# Design review: a minibinder for an Opisthorchis felineus lipid-recognition protein

The starting design is a 91-residue minibinder that sits against an MD-2-related lipid-recognition domain-containing protein from the liver fluke Opisthorchis felineus. None of the binders here has been made or tested, and all structures and binding effects are predictions.

Target sequence: MPPSIRLTYVMVLHMVHLAAATYYETCNVKDVKAITLTSVMITPCDSIPCTLYKDKMASIDISFTSNADILPGRASVRATYGDFAVRFPQLEENICDFLEWSCPVVAGGLYTYSFATKLNKLIPSVQLKIRWELHDTEGESFICIEFPVRIA

Starting design: MSEEEERRERLKRRVEKVAKTLKELWEEYTGEEVKVEIEKISDEEYRVTLYNDNDFMVLKITNERAELVFYPQNENAGLIQYIFFMAAEKA

The two are predicted to dock like this:
Amino acid sequence: MPPSIRLTYVMVLHMVHLAAATYYETCNVKDVKAITLTSVMITPCDSIPCTLYKDKMASIDISFTSNADILPGRASVRATYGDFAVRFPQLEENICDFLEWSCPVVAGGLYTYSFATKLNKLIPSVQLKIRWELHDTEGESFICIEFPVRIA
Amino acid sequence: MSEEEERRERLKRRVEKVAKTLKELWEEYTGEEVKVEIEKISDEEYRVTLYNDNDFMVLKITNERAELVFYPQNENAGLIQYIFFMAAEKA
């Protein structure tokens, strides 16, 4: 390939990556069958894994439908590095405060959970696996996703 | 030694190593004495509490995982997370 074609191809790929969909996996949870995830967006995200920056804002937006009525409780958030894990209680807020159009979740409805926070400036420059769960008032997970992030 | 005894001894050694590493890192970063309390919850689980005058961290440790489960949600939360992840990098 001529050098000019290679440069053009790289530029196009970089622009496509800026618009790329967020990578995630669902976790094995008891009630996941009631929920259909329609969208998961991590911001900022221009690669896989998404690069998040110390002392900067990051957000997650989860859109879903449900075939059952659900009373949302609290989020559960943890990061894993190898076999070490840490919970982030400051992120484990009441789901209803971040749910458009608020609670309860009724069967057939479409909902968006939106949460934003500033990353701690001391968090180390490592790659982490984030597990973000939404629990009902009985403590059962009705949404569980996992995704890698790189901290820079 | 049976497989069960090997698992129990492996967990005990893991708990002691994790606790020691965290204590040393935390003391090195802050210059303050850190105390450690180790409690066996079951043959498969230990609770480790590390603390100084101002802050604490509580871990749940199994053969599969070391989890930071409780720590203060104050201005030092980031430091506690940092110490925890520094220990994870050394593992």
């Amino acid at each position: 390939m001529p050098p000019s074609i290679r440069l053009t191809y790289v530029m196009v790929l970089h622009m496509v990556h800026l618009a790329a969909a967020t990578y995630y996996e669902t976790c094995n949870v008891k009630d996941v069958k009631a929920i259909t995830l329609t969208s998961v967006m991590i911001t900022p995200c221009d690669s896989i894994p998404c690069t998040l920056y110390k002392d900067k804002m990051a957000s997650i937006d989860i859109s879903f439908t449900s075939n059952a009525d659900i009373l949302p409780g609290r989020a559960s958030v943890r990061a894993t590095y190898g076999d070490f894990a840490v919970r982030f209680p400051q992120l484990e807020e009441n789901i209803c405060d971040f749910l458009e159009w608020s609670c309860p979740v009724v069967a057939g409805g479409l909902y968006t959970y939106s949460f934003a926070t500033k990353l701690n400036k001391l968090i180390p420059s490592v790659q982490l696996k984030i597990r973000w769960e939404l629990h009902d008032t009985e403590g059962e997970s009705f949404i569980c996703i996992e995704f890698p992030v790189r901290i820079a | 030694m049976s497989e069960e005894e090997e698992r129990r001894e492996r967990l005990k050694r893991r708990v002691e190593k994790v606790a020691k590493t965290l204590k040393e890192l935390w003391e090195e970063y802050t210059g303050e004495e850190v105390k450690v309390e180790i409690e066996k919850i079951s043959d498969e689980e230990y609770r480790v509490t590390l603390y100084n005058d101002n802050d604490f961290m509580v871990l749940k440790i199994t053969n599969e995982r070391a989890e930071l489960v409780f720590y203060p949600q104050n201005e030092n939360a980031g430091l506690i997370q940092y110490i925890f992840f520094m220990a994870a990098e050394k593992a």

The binder's fourth strand pairs with the target's D83–R87 stretch through backbone hydrogen bonds from A66 and L68. Its second helix lies over target Y81, F84, V86, F88, L122 and P124, a largely nonpolar surface. On its first helix, R14 forms a salt bridge with target D83, while Y71, in a binder loop, reaches target V86, R87 and P89.

Every mutation is in the binder, and each trial is compared with the parent sequence, the best design up to that point.

## Trial 1: L68→R + F84→I + A88→K

This combination is predicted to diminish binding sharply, and the binder has no reliable placement. In the parent sequence, L68 pairs with the target strand and rests on target V86, while binder F84 covers target F84, A85 and V86, and A88 meets target Y81 and F84. A charge beside V86 or the loss of an aromatic ring could be costly, but the mutations cannot be judged separately.

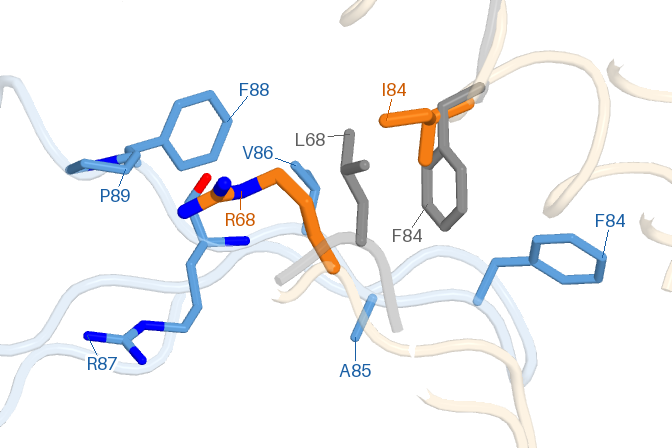
L68→R and F84→I, overlaid on the parent's pose near target F84–P89, with old side chains gray, new ones orange and target residues blue. The close-ups each come from a single predicted structure, whose polar contacts are dashed; some don't hold up in repeat predictions, and the text doesn't count them.

## Trial 2: G78→L + Q81→Y + A88→E

Predicted binding is far weaker, and the docking becomes uncertain. All three sit on the second helix, where G78 grazes target N120 and L122, Q81 lies against target F88, and A88 against target Y81 and F84. Larger side chains may crowd this face, though no single culprit is identified.

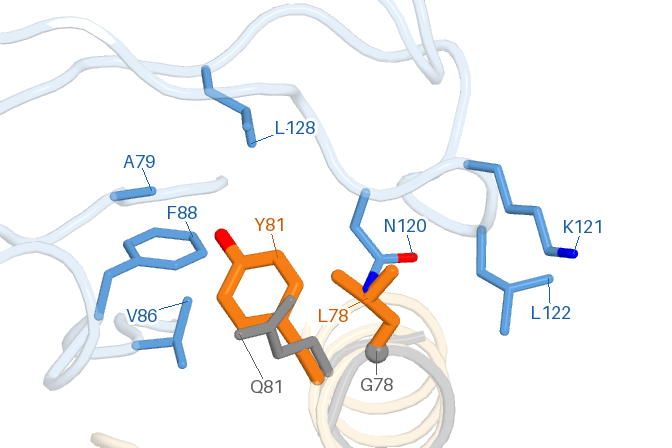
G78→L and Q81→Y, overlaid on the parent's pose near target V86, F88, N120 and L122.

## Trial 3: R14→E

The variant is expected to be a weaker binder. The salt bridge from R14 to target D83 disappears, and the glutamate finds no lasting partner. The target's aspartate probably favors a positive neighbor.

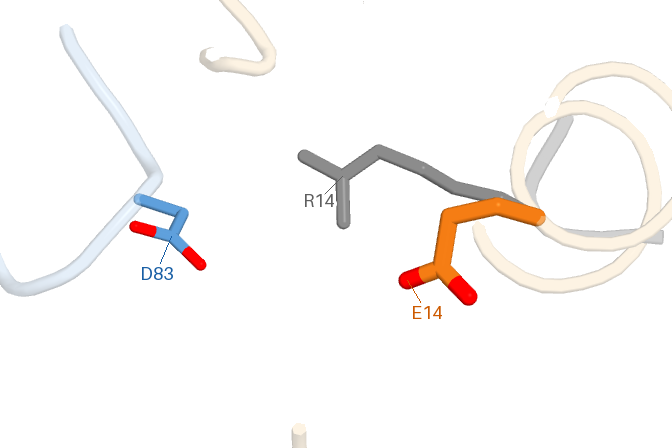
R14→E beside target D83.

## Trial 4: A88→K

This mutation is predicted to boost binding, and the variant becomes the parent sequence. Lysine keeps alanine's contacts with target Y81 and F84 and adds a salt bridge to target D83. Its hydrocarbon stem suits the rings and its charged tip suits the acid, which plausibly explains the gain. Elsewhere, binder E89 gains a hydrogen bond to target Y81, and A91 comes off target F84. In hindsight, the lysine alone is unlikely to explain trial 1.

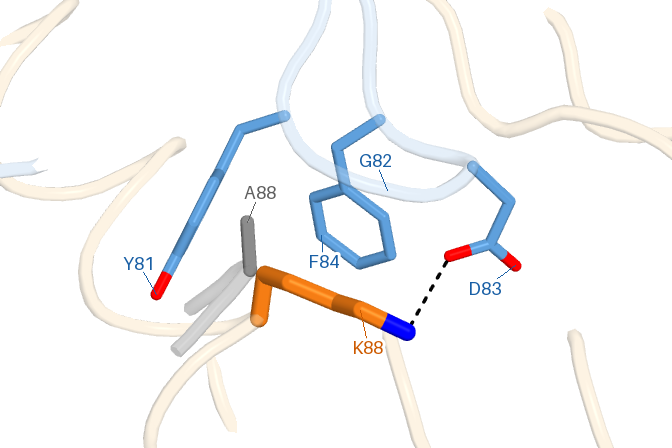
A88→K with target Y81, G82, D83 and F84.

## Trial 5: R65→E + Q73→L + M86→F

The binder is predicted to bind much more weakly, with no well-defined pose. R65 lies on target A85, close to the like charge of target R78, so glutamate looks reasonable on paper. However, it arrives with changes to Q73, which contacts target P89, and M86, which skims target P124, and its own effect is unknown.

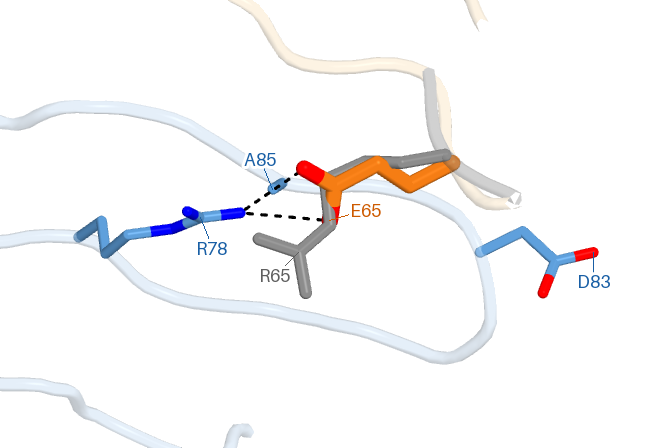
R65→E near target R78, D83 and A85.

## Trial 6: A66→G + Q81→T + E89→A

These mutations are predicted to diminish binding greatly, leaving the complex unresolved. Glycine may loosen the pairing strand and removes the methyl group that meets target F84. Alanine cannot keep E89's hydrogen bond to target Y81, and threonine, a poor helix former, replaces a glutamine now only lightly in contact. Any of these could contribute.

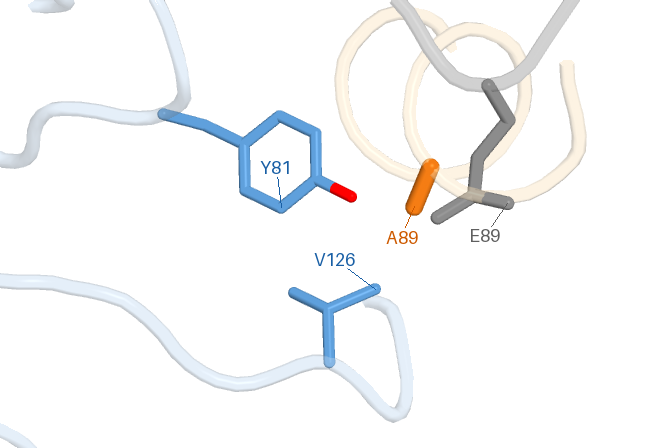
E89→A near target Y81 and V126.

## Trial 7: F85→Y

Predicted binding is essentially unchanged, so the parent sequence stays. Tyrosine preserves phenylalanine's packing against target Y81, V86, P124 and L128 and adds a hydrogen bond to the backbone of target A79. The cost of burying a hydroxyl may cancel the benefit of that bond.

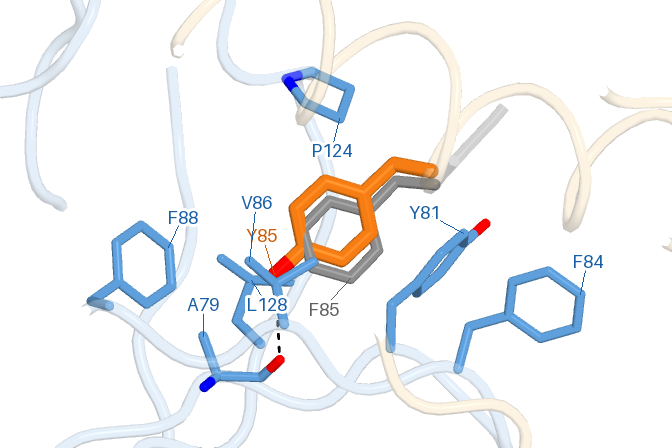
F85→Y among target A79, Y81, V86, P124 and L128.

## Trial 8: E64→Q

The variant is expected to bind about as well as the parent sequence and is not kept. Either side chain at this loop position only brushes target D83, so removing the charge probably matters little.

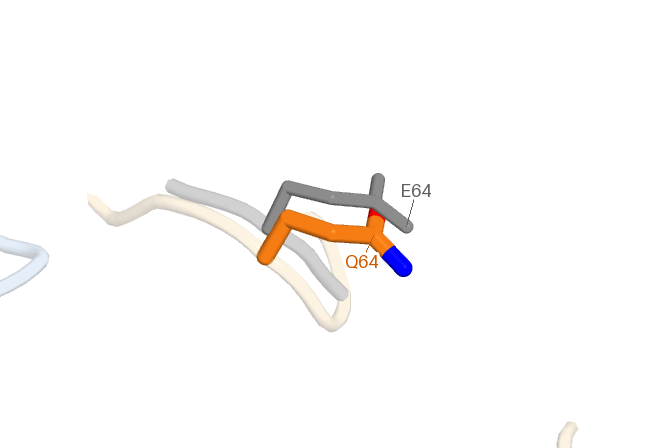
E64→Q, with no target residue close enough to be drawn.

## Trial 9: Y82→Q

With glutamine here, the design is predicted to bind more weakly. Y82, on the second helix, rests on target P124, whereas glutamine makes only glancing contact with target L122 and P124. The loss suggests that this loop needs a side chain able to lie against it.

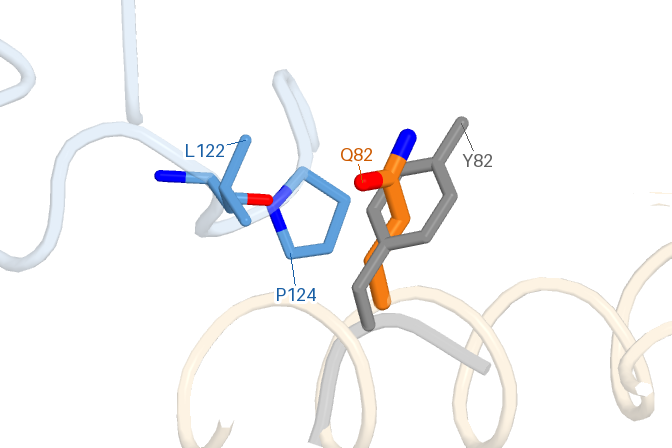
Y82→Q beside target L122 and P124.

## Trial 10: Y71→M

A far weaker binder is expected. Tyrosine packs against target V86 and hydrogen-bonds to the backbone of target R87. Methionine does neither and settles on target P89, while binder R65 also loses contact with target A85. The ring and its hydroxyl probably secure this end of the strand pairing.

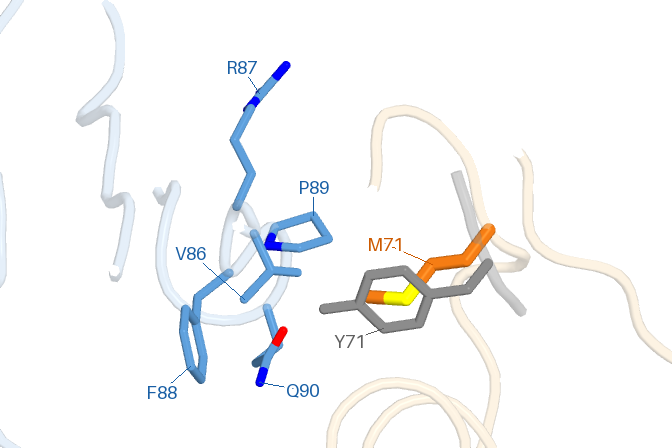
Y71→M near target V86, R87 and P89.

## Trial 11: A91→M

Predicted binding is stronger, and the mutation is carried forward. Alanine at the binder's C-terminus has no persistent contact in the parent sequence, while methionine just reaches target F84. A longer nonpolar side chain suits that ring, but so light a contact only partly explains the gain.

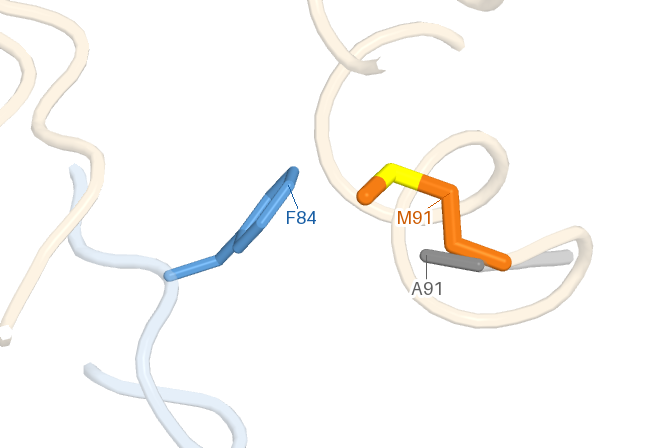
A91→M beside target F84.

## Trial 12: A66→V + Y82→R + F85→L

Together these are predicted to boost binding, and all three enter the parent sequence. Valine retains the backbone bonds to target D83 and A85 and the contact with target F84. Arginine lies along target L122 and P124 as tyrosine does, and adds a hydrogen bond to the L122 backbone. Leucine keeps target P124 but gives up Y81, V86 and L128. Meanwhile, binder M86 settles onto target P124 and M91 onto target F84. The gain belongs to the set, since none of the three is tried alone.

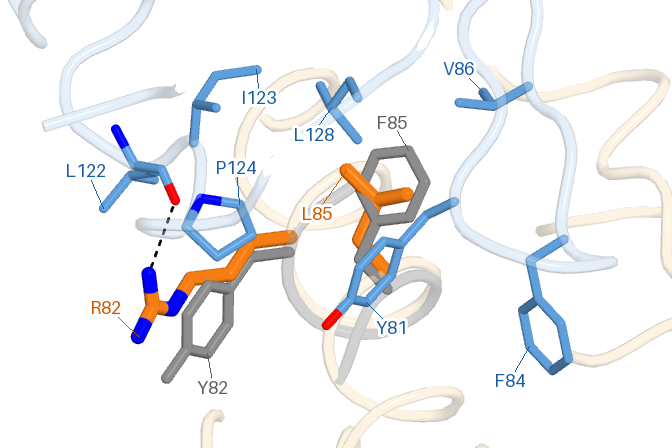
F85→L and Y82→R near target Y81, V86, L122, P124 and L128.

## Trial 13: L85→V

This small change is predicted to diminish binding severely. Leucine contacts target P124, and valine touches target Y81, P124 and V126, so lost contacts do not explain the result. Unlike phenylalanine, tyrosine and leucine, valine branches next to the backbone, which may strain the helix or shift its seating.

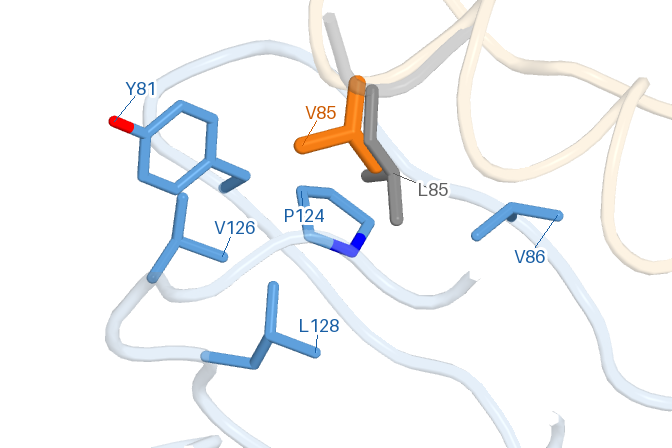
L85→V among target Y81, P124 and V126.

## Trial 14: E67→D

Predicted binding is much weaker, and no dependable pose emerges. E67, on the pairing strand, forms a salt bridge with target R78 in the starting design but only grazes target R78 and A85 in the parent sequence. Those contacts hardly account for so large a loss. Aspartate's shorter reach and poorer fit to β-strands are possible causes.

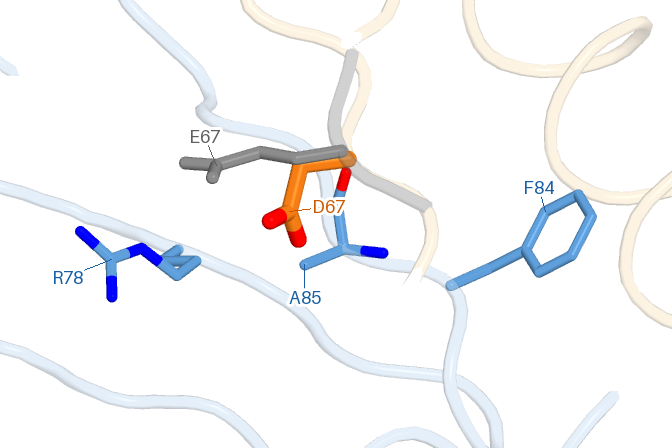
E67→D, overlaid on the parent's pose near target R78, F84 and A85.

## Trial 15: E89→D

No appreciable change in binding is predicted, and the parent sequence keeps its glutamate. Both acids lie against target Y81 and hydrogen-bond to it, so this spot near the end of the second helix appears to tolerate either length.

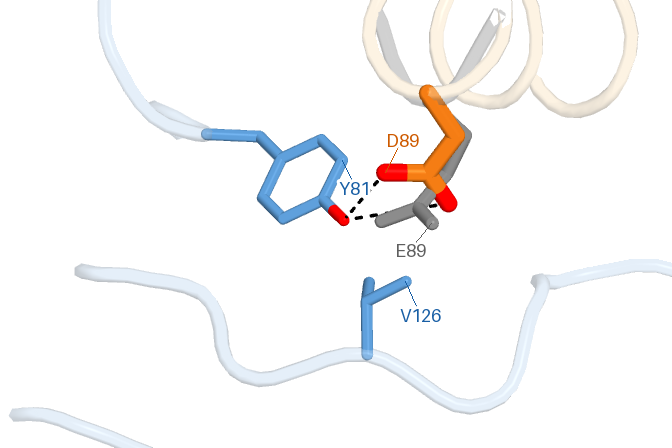
E89→D near target Y81 and V126.

## Trial 16: L22→I + Y71→F + K88→E

This variant is expected to be a much weaker binder, and its position on the target is unclear. L22, on the first helix, has no regular target contact. Phenylalanine lacks the hydroxyl for Y71's bond to target R87, and glutamate replaces K88's salt bridge with a like charge near target D83. Both are plausible causes, though neither is isolated.

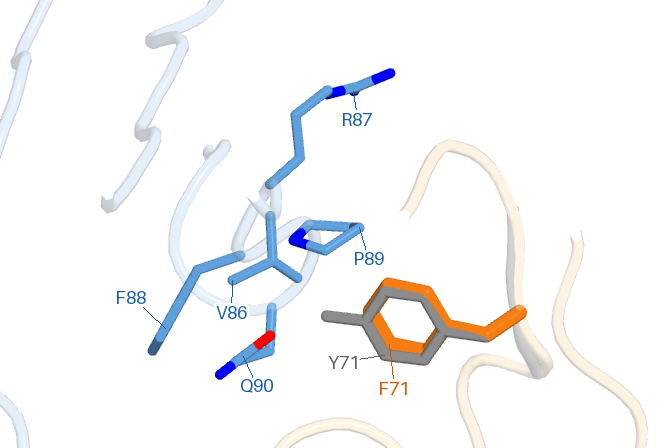
Y71→F, overlaid on the parent's pose near target V86, R87 and P89.

## Trial 17: E67→R + Y71→W + K88→L

The design is predicted to bind far more weakly and cannot be placed with confidence. Arginine would bring a positive charge near target R78, tryptophan changes the shape and bonding of the ring beside target V86, R87 and P89, and leucine cannot form a salt bridge with target D83. Their separate effects remain unknown.

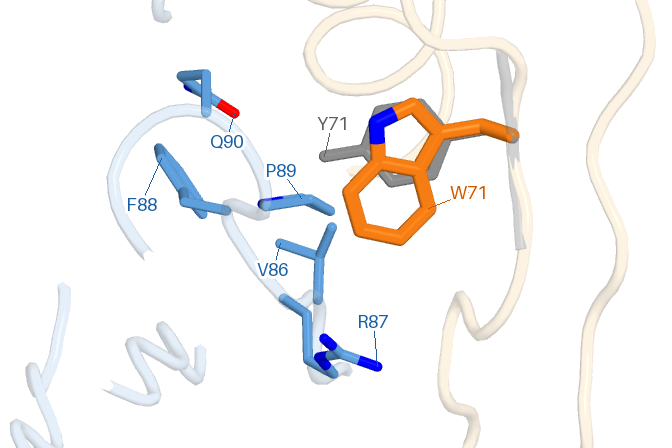
Y71→W, overlaid on the parent's pose near target V86, R87 and P89.

## The best design

The best design comes from trial 12 and carries A66→V + Y82→R + F85→L + A88→K + A91→M. It is predicted to bind far more tightly than the starting design, with a confidently modelled interface.

Final sequence: MSEEEERRERLKRRVEKVAKTLKELWEEYTGEEVKVEIEKISDEEYRVTLYNDNDFMVLKITNERVELVFYPQNENAGLIQRIFLMAKEKM

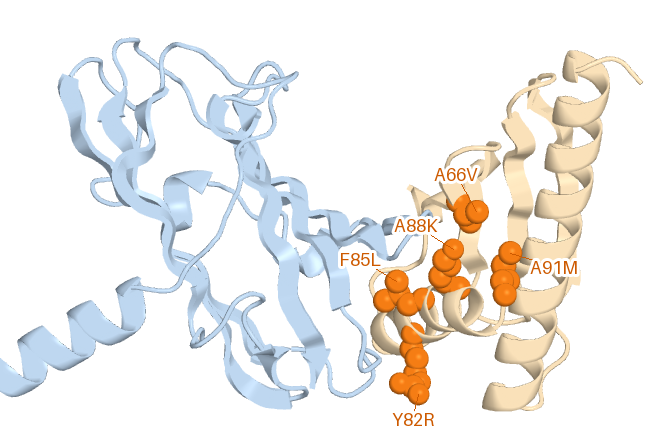
The whole final complex, with the target pale blue, the binder pale orange and side chains that differ from the start as orange spheres.

## What this target wants

The predictions favor a binder strand paired with the target's D83–A85 backbone through positions 66 and 68, with glutamate at 67 and tyrosine at 71 to reach the backbone of target R87. Around target D83 they favor positive side chains, namely binder R14 and K88. Target F84 is covered by binder V18, V66, F84, M91 and the stem of K88, and nonpolar bulk appears to suit it.

Toward target L122 and P124, the predictions favor a large side chain that can pack at binder position 82, either tyrosine or, within the final set, arginine. Position 85 accommodates an aromatic ring or, within that same set, leucine. Either acid at binder position 89 serves target Y81.

The single mutations to avoid are R14→E, E67→D, Y71→M, Y82→Q and L85→V. The other unfavorable mutations appear only in combinations, so their individual effects remain open.